Editing a minibinder against an HxlR family transcriptional regulator

Our target is an HxlR family transcriptional regulator from Actinomycetes, or possibly one domain of it.

Target sequence: MAVLERLCEQPERFNELRRDIPPITQKPLAATLRRLERNGIVERTVLSTRPVAVEYRITPLGKTLRTPVDALLGWIDDHAAAMAHARAAFDDGSATAPDR

Starting binder: SNRRIAFILALAVIDLLLAYEQGDSDLDNEEWDFDEEPSPEYKHIYAFARKYNDLHSVVKNGGSAEEVAKAAFEALEEAAKVARQ

Backbone model:
Amino acid sequence: MAVLERLCEQPERFNELRRDIPPITQKPLAATLRRLERNGIVERTVLSTRPVAVEYRITPLGKTLRTPVDALLGWIDDHAAAMAHARAAFDDGSATAPDR
Amino acid sequence: SNRRIAFILALAVIDLLLAYEQGDSDLDNEEWDFDEEPSPEYKHIYAFARKYNDLHSVVKNGGSAEEVAKAAFEALEEAAKVARQ
């Protein structure tokens, strides 16, 4: 909870976000942040142009997502094994090949 | 921080859900690419990236709400695993 709260309250530079999510290249991260900005979830501030430095901060609207996201991810994590076992049992019972 | 990363991944899923709801077509060339070889320490982030790309494809191609919900849930399952690391 404290880490997510710090993320929501601390500005982040674009290159720092890229470093934190190694598989992502610059283009898809920039596109996601642009749409989040368009929806009012984050705000963008240009800090400098030589070298280019841009900061993203979560908005008051974006902060309203903290509680529901935490709850959903927590629920998923708490029940992931149970759901996996249920899916395996269903698929085995409904899609079992006749060779058994 | 893994919880910070997981929140960012969840925001990426929410972004695609909002784009779907709004009928946004500005999604070209936004698949998650890797600019270095996968590392075992990032296993769950790579798994998320695959599910994110599935969701992106469903949204881009105008899939049903059921297809979108399924793909979004699968991506969020991977994001939850990142939070636990």
């Amino acid at each position: 909870m404290a880490v997510l709260e710090r993320l929501c309250e601390q500005p982040e530079r674009f290159n720092e976000l890229r470093r934190d999510i190694p598989p992502i290249t610059q283009k898809p991260l920039a596109a996601t942040l642009r749409r989040l900005e368009r929806n009012g979830i984050v705000e963008r501030t240009v800090l400098s142009t030589r070298p280019v430095a841009v900061e993203y901060r979560i908005t008051p609207l974006g902060k309203t997502l903290r509680t529901p996201v935490d709850a959903l991810l927590g629920w998923i994590d708490d029940h992931a094994a149970a759901m996996a076992h249920a899916r395996a049992a269903f698929d085995d019972g409904s899609a079992t090949a006749p060779d058994r | 921080s893994n919880r910070r990363i997981a929140f960012i991944l969840a925001l990426a899923v929410i972004d695609l859900l909002l784009a779907y709801e709004q009928g946004d077509s500005d999604l070209d060339n936004e698949e998650w690419d890797f600019d270095e070889e996968p590392s075992p320490e990032y296993k769950h982030i790579y798994a998320f990236a695959r599910k994110y790309n599935d969701l992106h494809s469903v949204v881009k191609n105008g899939g049903s709400a059921e297809e979108v919900a399924k793909a979004a849930f699968e991506a969020l399952e991977e994001a939850a695993k990142v939070a636990r690391q």

Nothing here is measured experimentally; both the structures and the binding effects are computational predictions.

We begin with Phe7→Met, in the binder's first helix, where the phenylalanine rests against target Leu4, Ile58 and Val69. Due to this edit, the predicted interaction is undermined. Methionine keeps only Val69, suggesting that a flexible chain covers this hydrophobic patch less well than a ring. The starting design remains our baseline.

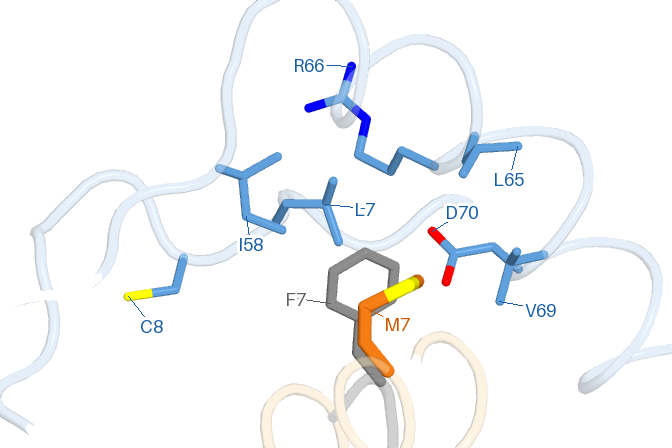
Phe7→Met, with the old side chain gray, the new one orange, and target residues, including Ile58, Leu65 and Val69, blue. Dashes in these pictures mark polar contacts in a single prediction; only those that persist from model to model count as bonds in the text.

Along the same helix comes Ala12→Met, at an alanine that only grazes target Thr32. Predicted affinity following this edit turns out higher. Methionine reaches target Pro28 and Thr32, probably filling space that alanine leaves empty, although binder Leu18 loses touch with target Asn39. This variant becomes the baseline.

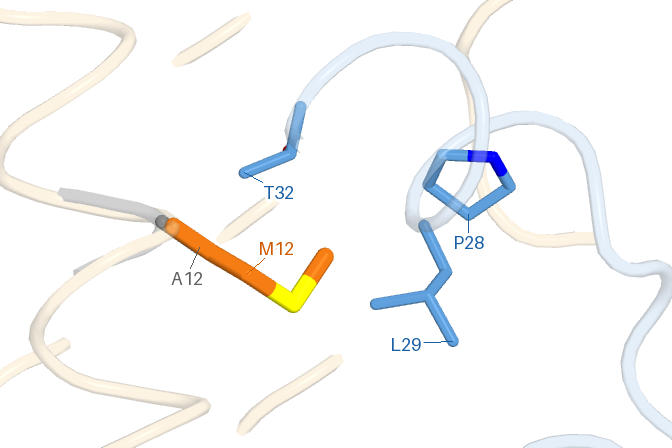
Ala12→Met beside target Pro28, Leu29 and Thr32.

In the loop after that helix, Trp32→Val replaces a ring lying against target Ile24 and Pro28. Taken on its own, the edit appears binding-neutral in the model. Valine touches the same residues, so a smaller hydrophobic group seems adequate in this setting. The baseline keeps tryptophan.

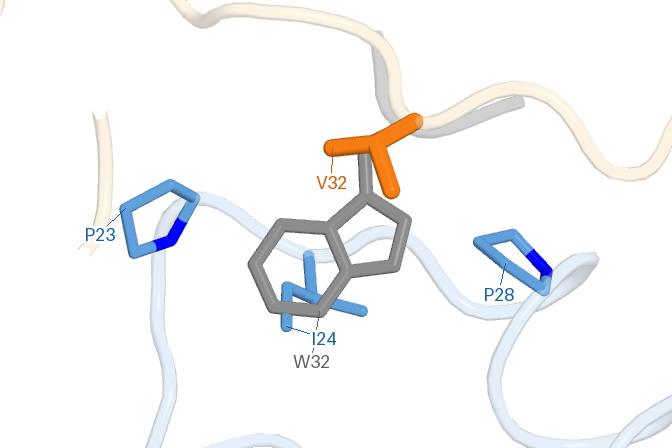
Trp32→Val with target Pro23, Ile24 and Pro28.

Back in the first helix, Arg4→Lys changes a residue that sits near another positive charge, target Arg6. With this edit, the modelled interaction is reinforced. Lysine is also positive, but makes no persistent target contact in this variant. Reduced repulsion is a plausible reason, though that close approach also disappears with Trp32→Val, to no benefit. We carry Lys4 forward.

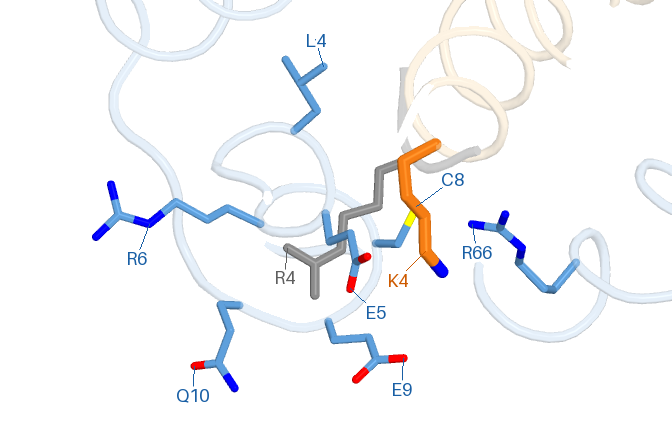
Arg4→Lys near target Glu5, Arg6 and Glu9.

Now consider Met12→Phe. In the current baseline, this methionine touches target Ile24, Pro28 and Thr32. Computed affinity following the edit turns out higher. Phenylalanine exchanges Pro28 for target Leu29, and its rigid ring may fill this hydrophobic site more fully. Elsewhere, binder Asp15 gains a hydrogen bond to target Thr32, binder Asp33 gains a backbone hydrogen bond with target Pro23, and binder Leu18 regains target Asn39, though some other packing is lost. Phe12 joins Lys4 in the baseline.

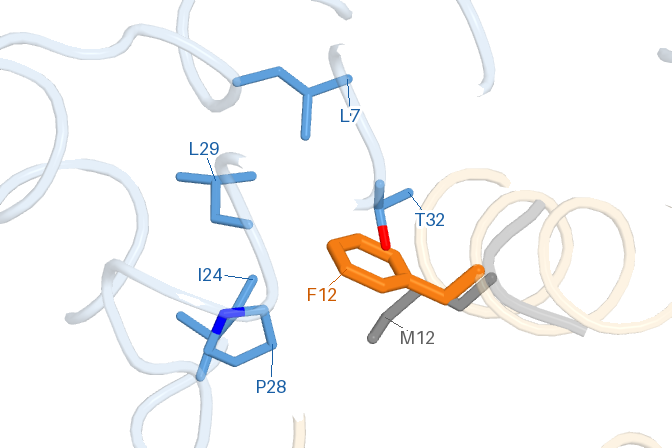
Met12→Phe among target Ile24, Pro28, Leu29 and Thr32.

What about Phe12→Leu, which replaces the ring lying against target Ile24, Leu29 and Thr32? Taken on its own, it is predicted to disfavor binding. Leucine touches only target Lys27, and binder Asp33 loses its hold on target Pro23 and Thr25. Hydrophobicity alone seems insufficient; reach and shape probably matter too. We keep Phe12.

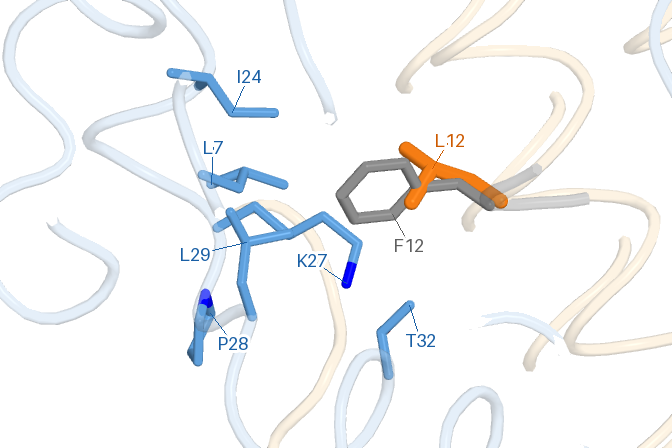
Phe12→Leu with target Ile24, Lys27, Leu29 and Thr32.

Toward the end of the first helix, Gln22→Arg changes a hydrogen-bond partner of target Asn39. Due to this edit, the computed interaction is undermined. Arginine still makes that bond, but binder Asp24 loses its salt bridge to target Arg38, perhaps disturbed by the added positive charge. Gln22 stays.

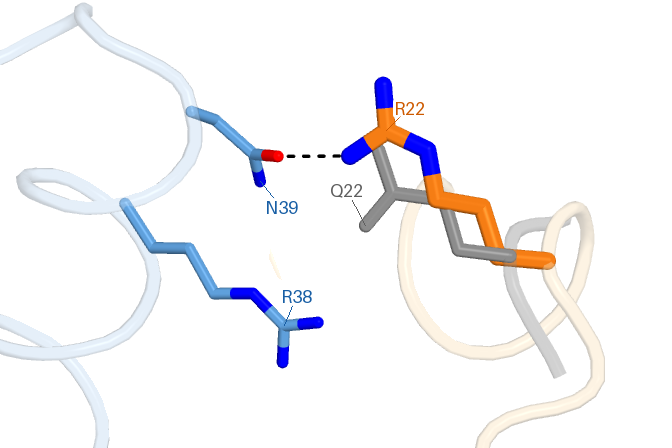
Gln22→Arg beside target Arg38 and Asn39.

We move to the second helix for Tyr46→Phe, where the tyrosine leans on target Pro22 and Pro23. Predicted affinity turns out essentially unchanged. Phenylalanine meets both prolines, which suggests that the ring does the work and the hydroxyl adds little. The baseline retains tyrosine.

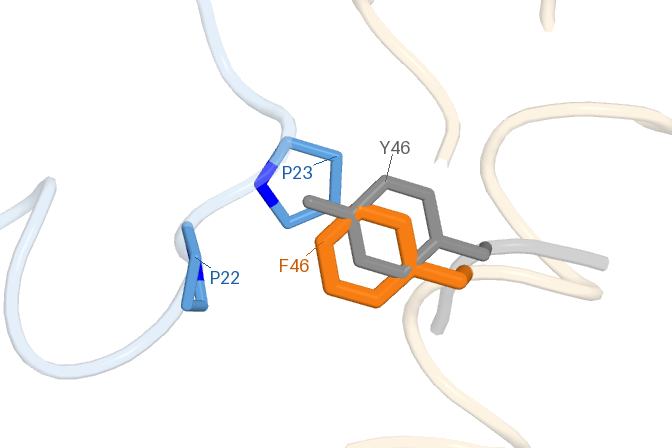
Tyr46→Phe with target Pro22 and Pro23.

Returning to the loop, we have Trp32→Lys. The tryptophan now contacts target Ile21, Pro23, Ile24 and Pro28. By itself, this edit appears to disfavor binding strongly in the model. Lysine finds no stable partner, binder Ile8 loses target Ile21, and binder Glu30 loses target Ala31 and Arg35. Since valine is tolerated on an earlier baseline, the likely problem is a charge facing a nonpolar surface, more than the missing ring. Trp32 remains.

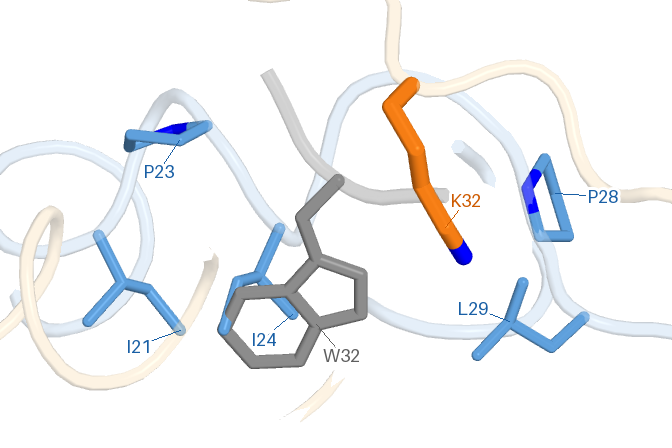
Trp32→Lys near target Ile21, Pro23, Ile24 and Pro28.

Next is Tyr42→Phe in the second helix, where tyrosine touches target Pro22 and hydrogen-bonds to the backbone of target Arg19. The predicted interaction is largely undisturbed. The bond disappears with the hydroxyl, while the ring stays on Pro22; water may satisfy that backbone about equally well. Our baseline stands.

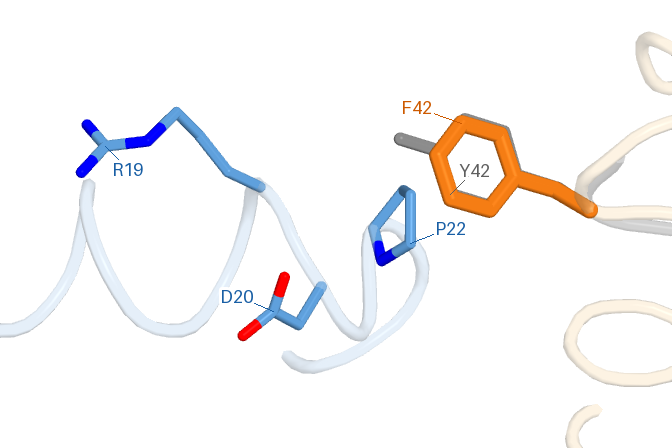
Tyr42→Phe beside target Arg19, Asp20 and Pro22.

Ile8→Val shortens a first-helix side chain that meets target Val3 and Ile21. Modelled affinity following the edit turns out about the same. Valine reaches both partners, so the extra carbon seems dispensable. We continue with isoleucine.

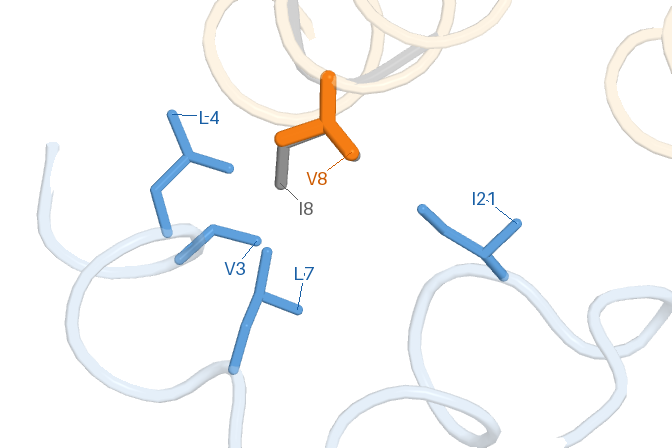
Ile8→Val among target Val3, Leu4, Leu7 and Ile21.

In the loop, Asp33→Glu lengthens a residue that touches target Pro23 and Thr25 and shares a backbone hydrogen bond with that proline. Taken alone, the edit is predicted to be binding-neutral. Glutamate preserves those contacts and adds a salt bridge to target Arg18, whose value may be offset by the cost of ordering a longer chain. Asp33 stays.

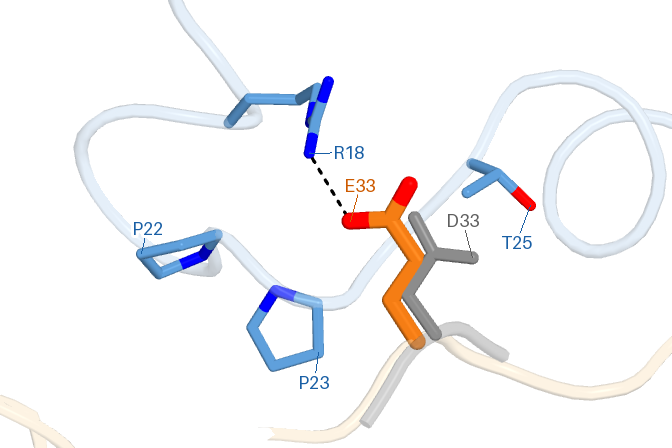
Asp33→Glu with target Arg18, Pro23 and Thr25.

On the third helix, Leu76→Phe enlarges a residue resting against target Leu73. The computed interaction is much as before. Phenylalanine adds target Leu72, and binder Ala79 meets target Leu73, while binder Leu18 loses target Asn39. These changes may balance out. The baseline keeps leucine.

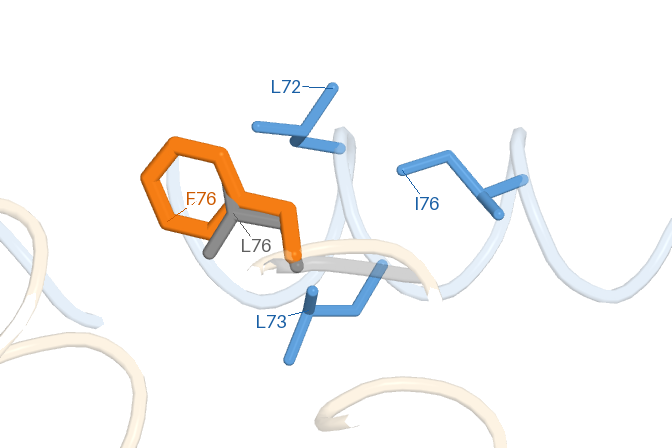
Leu76→Phe beside target Leu72, Leu73 and Ile76.

Glu30→Lys reverses a charge in the loop, where glutamate touches target Pro28 and Ala31 and forms a salt bridge with target Arg35. Predicted affinity following this edit turns out much lower. Lysine contacts only target Lys27, and target Pro23 loses both its contact with binder Trp32 and its backbone bond with binder Asp33. A positive charge facing this basic surface probably displaces the loop, despite a new bridge from binder Asp28 to target Arg34. We keep Glu30.

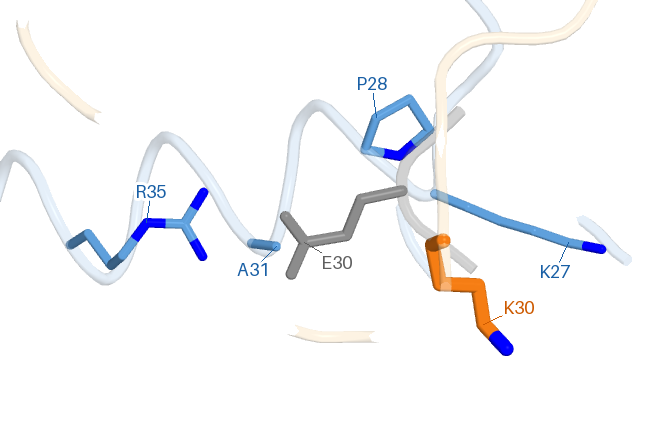
Glu30→Lys near target Lys27, Pro28, Ala31 and Arg35.

Next door, Glu31→Leu changes a residue whose backbone hydrogen-bonds to target Thr25. On its own, the edit appears binding-neutral in the prediction. Leucine makes the same bond, presumably because it does not depend on the side chain. The edit is not carried forward.

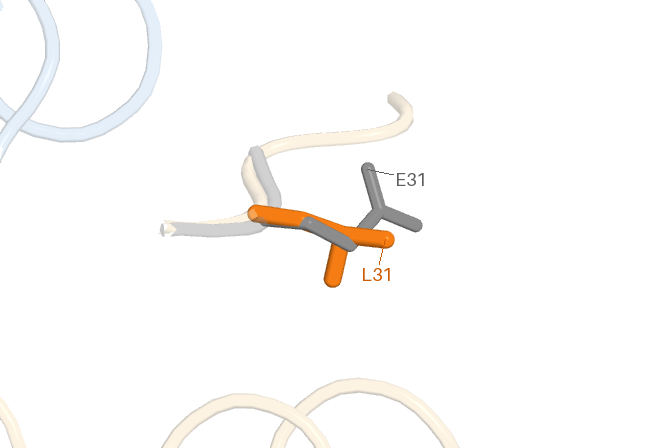
Glu31→Leu, with no target residue near enough to be drawn.

Still in the loop, Asn29→Asp adds a negative charge where asparagine only brushes target Lys27 and Pro28. The modelled interaction is about as strong as before. Aspartate settles against Lys27 and forms a salt bridge, but the pairing may barely repay the cost of shedding water. Asn29 remains.

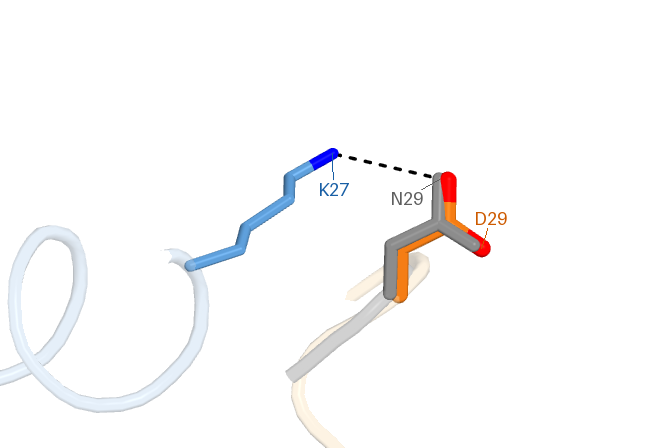
Asn29→Asp beside target Lys27.

In the first helix, Leu18→Tyr puts a ring where leucine touches target Asn39. Computed affinity turns out lower. Tyrosine keeps that contact, but binder Gln22 loses its hydrogen bond to Asn39, and binder Asp24 its bridge to target Arg38. The bulkier side chain may crowd these polar partners, and contacts gained along the third helix evidently do not compensate. We keep Leu18.

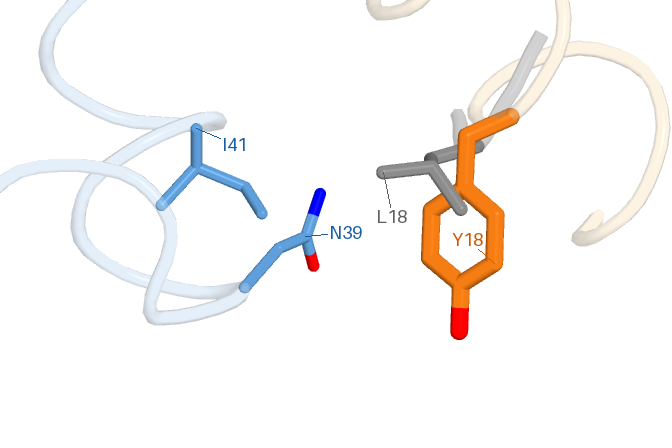
Leu18→Tyr with target Asn39 and Ile41.

Arg84→Gln removes a third-helix charge that forms a salt bridge with target Asp77. Taken on its own, it appears neutral for predicted binding. Glutamine still lies against Asp77 without the bridge, suggesting that this charge pair contributes little. Arg84 stays.

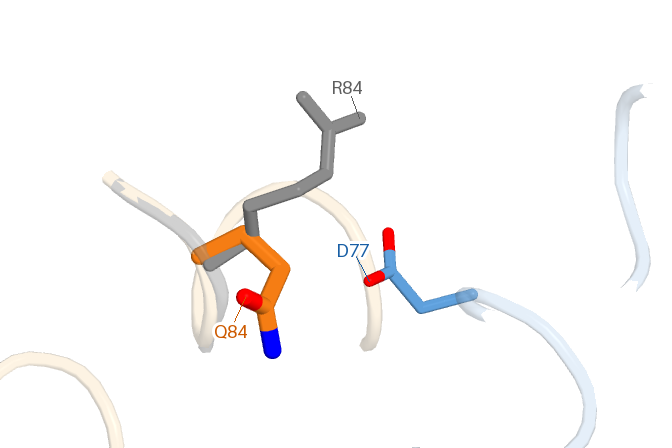
Arg84→Gln beside target Asp77.

The best design overall therefore carries Arg4→Lys + Ala12→Phe. It is predicted to bind far better than the start, and its interface is modelled with confidence.

Final binder: SNRKIAFILALFVIDLLLAYEQGDSDLDNEEWDFDEEPSPEYKHIYAFARKYNDLHSVVKNGGSAEEVAKAAFEALEEAAKVARQ

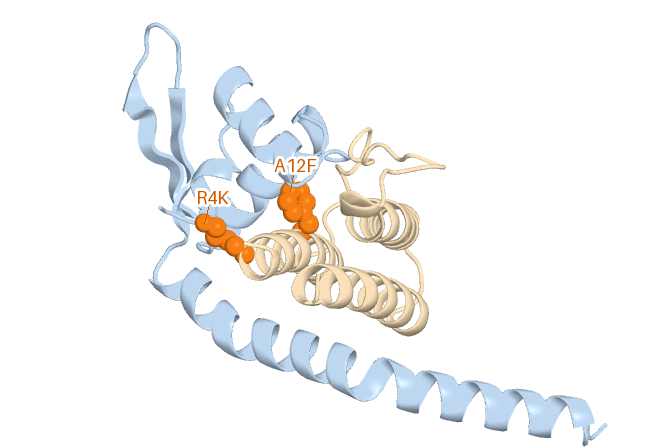
The whole final complex, with the target pale blue, the binder pale orange, and the changed side chains, Lys4 and Phe12, as orange spheres.

So what does this target want from a binder? The predictions favor a hydrophobic face on the first helix, with phenylalanine at position 12 against target Ile24, Leu29 and Thr32, another at 7 near target Val69, and isoleucine or valine at 8. At binder position 4, they prefer lysine to arginine.

In the binder's loop, they favor a negative charge at 30 facing target Arg35, a hydrophobic side chain at 32, and a backbone placed to bond with target Pro23 and Thr25. Rings at binder positions 42 and 46 cover target Pro22 and Pro23, and either can spare its hydroxyl. The third helix lies along target Leu73 and Ile76 and tolerates the edits tried there.

The predictions argue against positive charges at binder positions 22, 30 and 32, against methionine at 7 or leucine at 12, and against tyrosine at 18, beside the polar links to target Arg38 and Asn39. Extra salt bridges from binder positions 29 and 33 bring no clear predicted gain, whereas filling the hydrophobic site around position 12 does.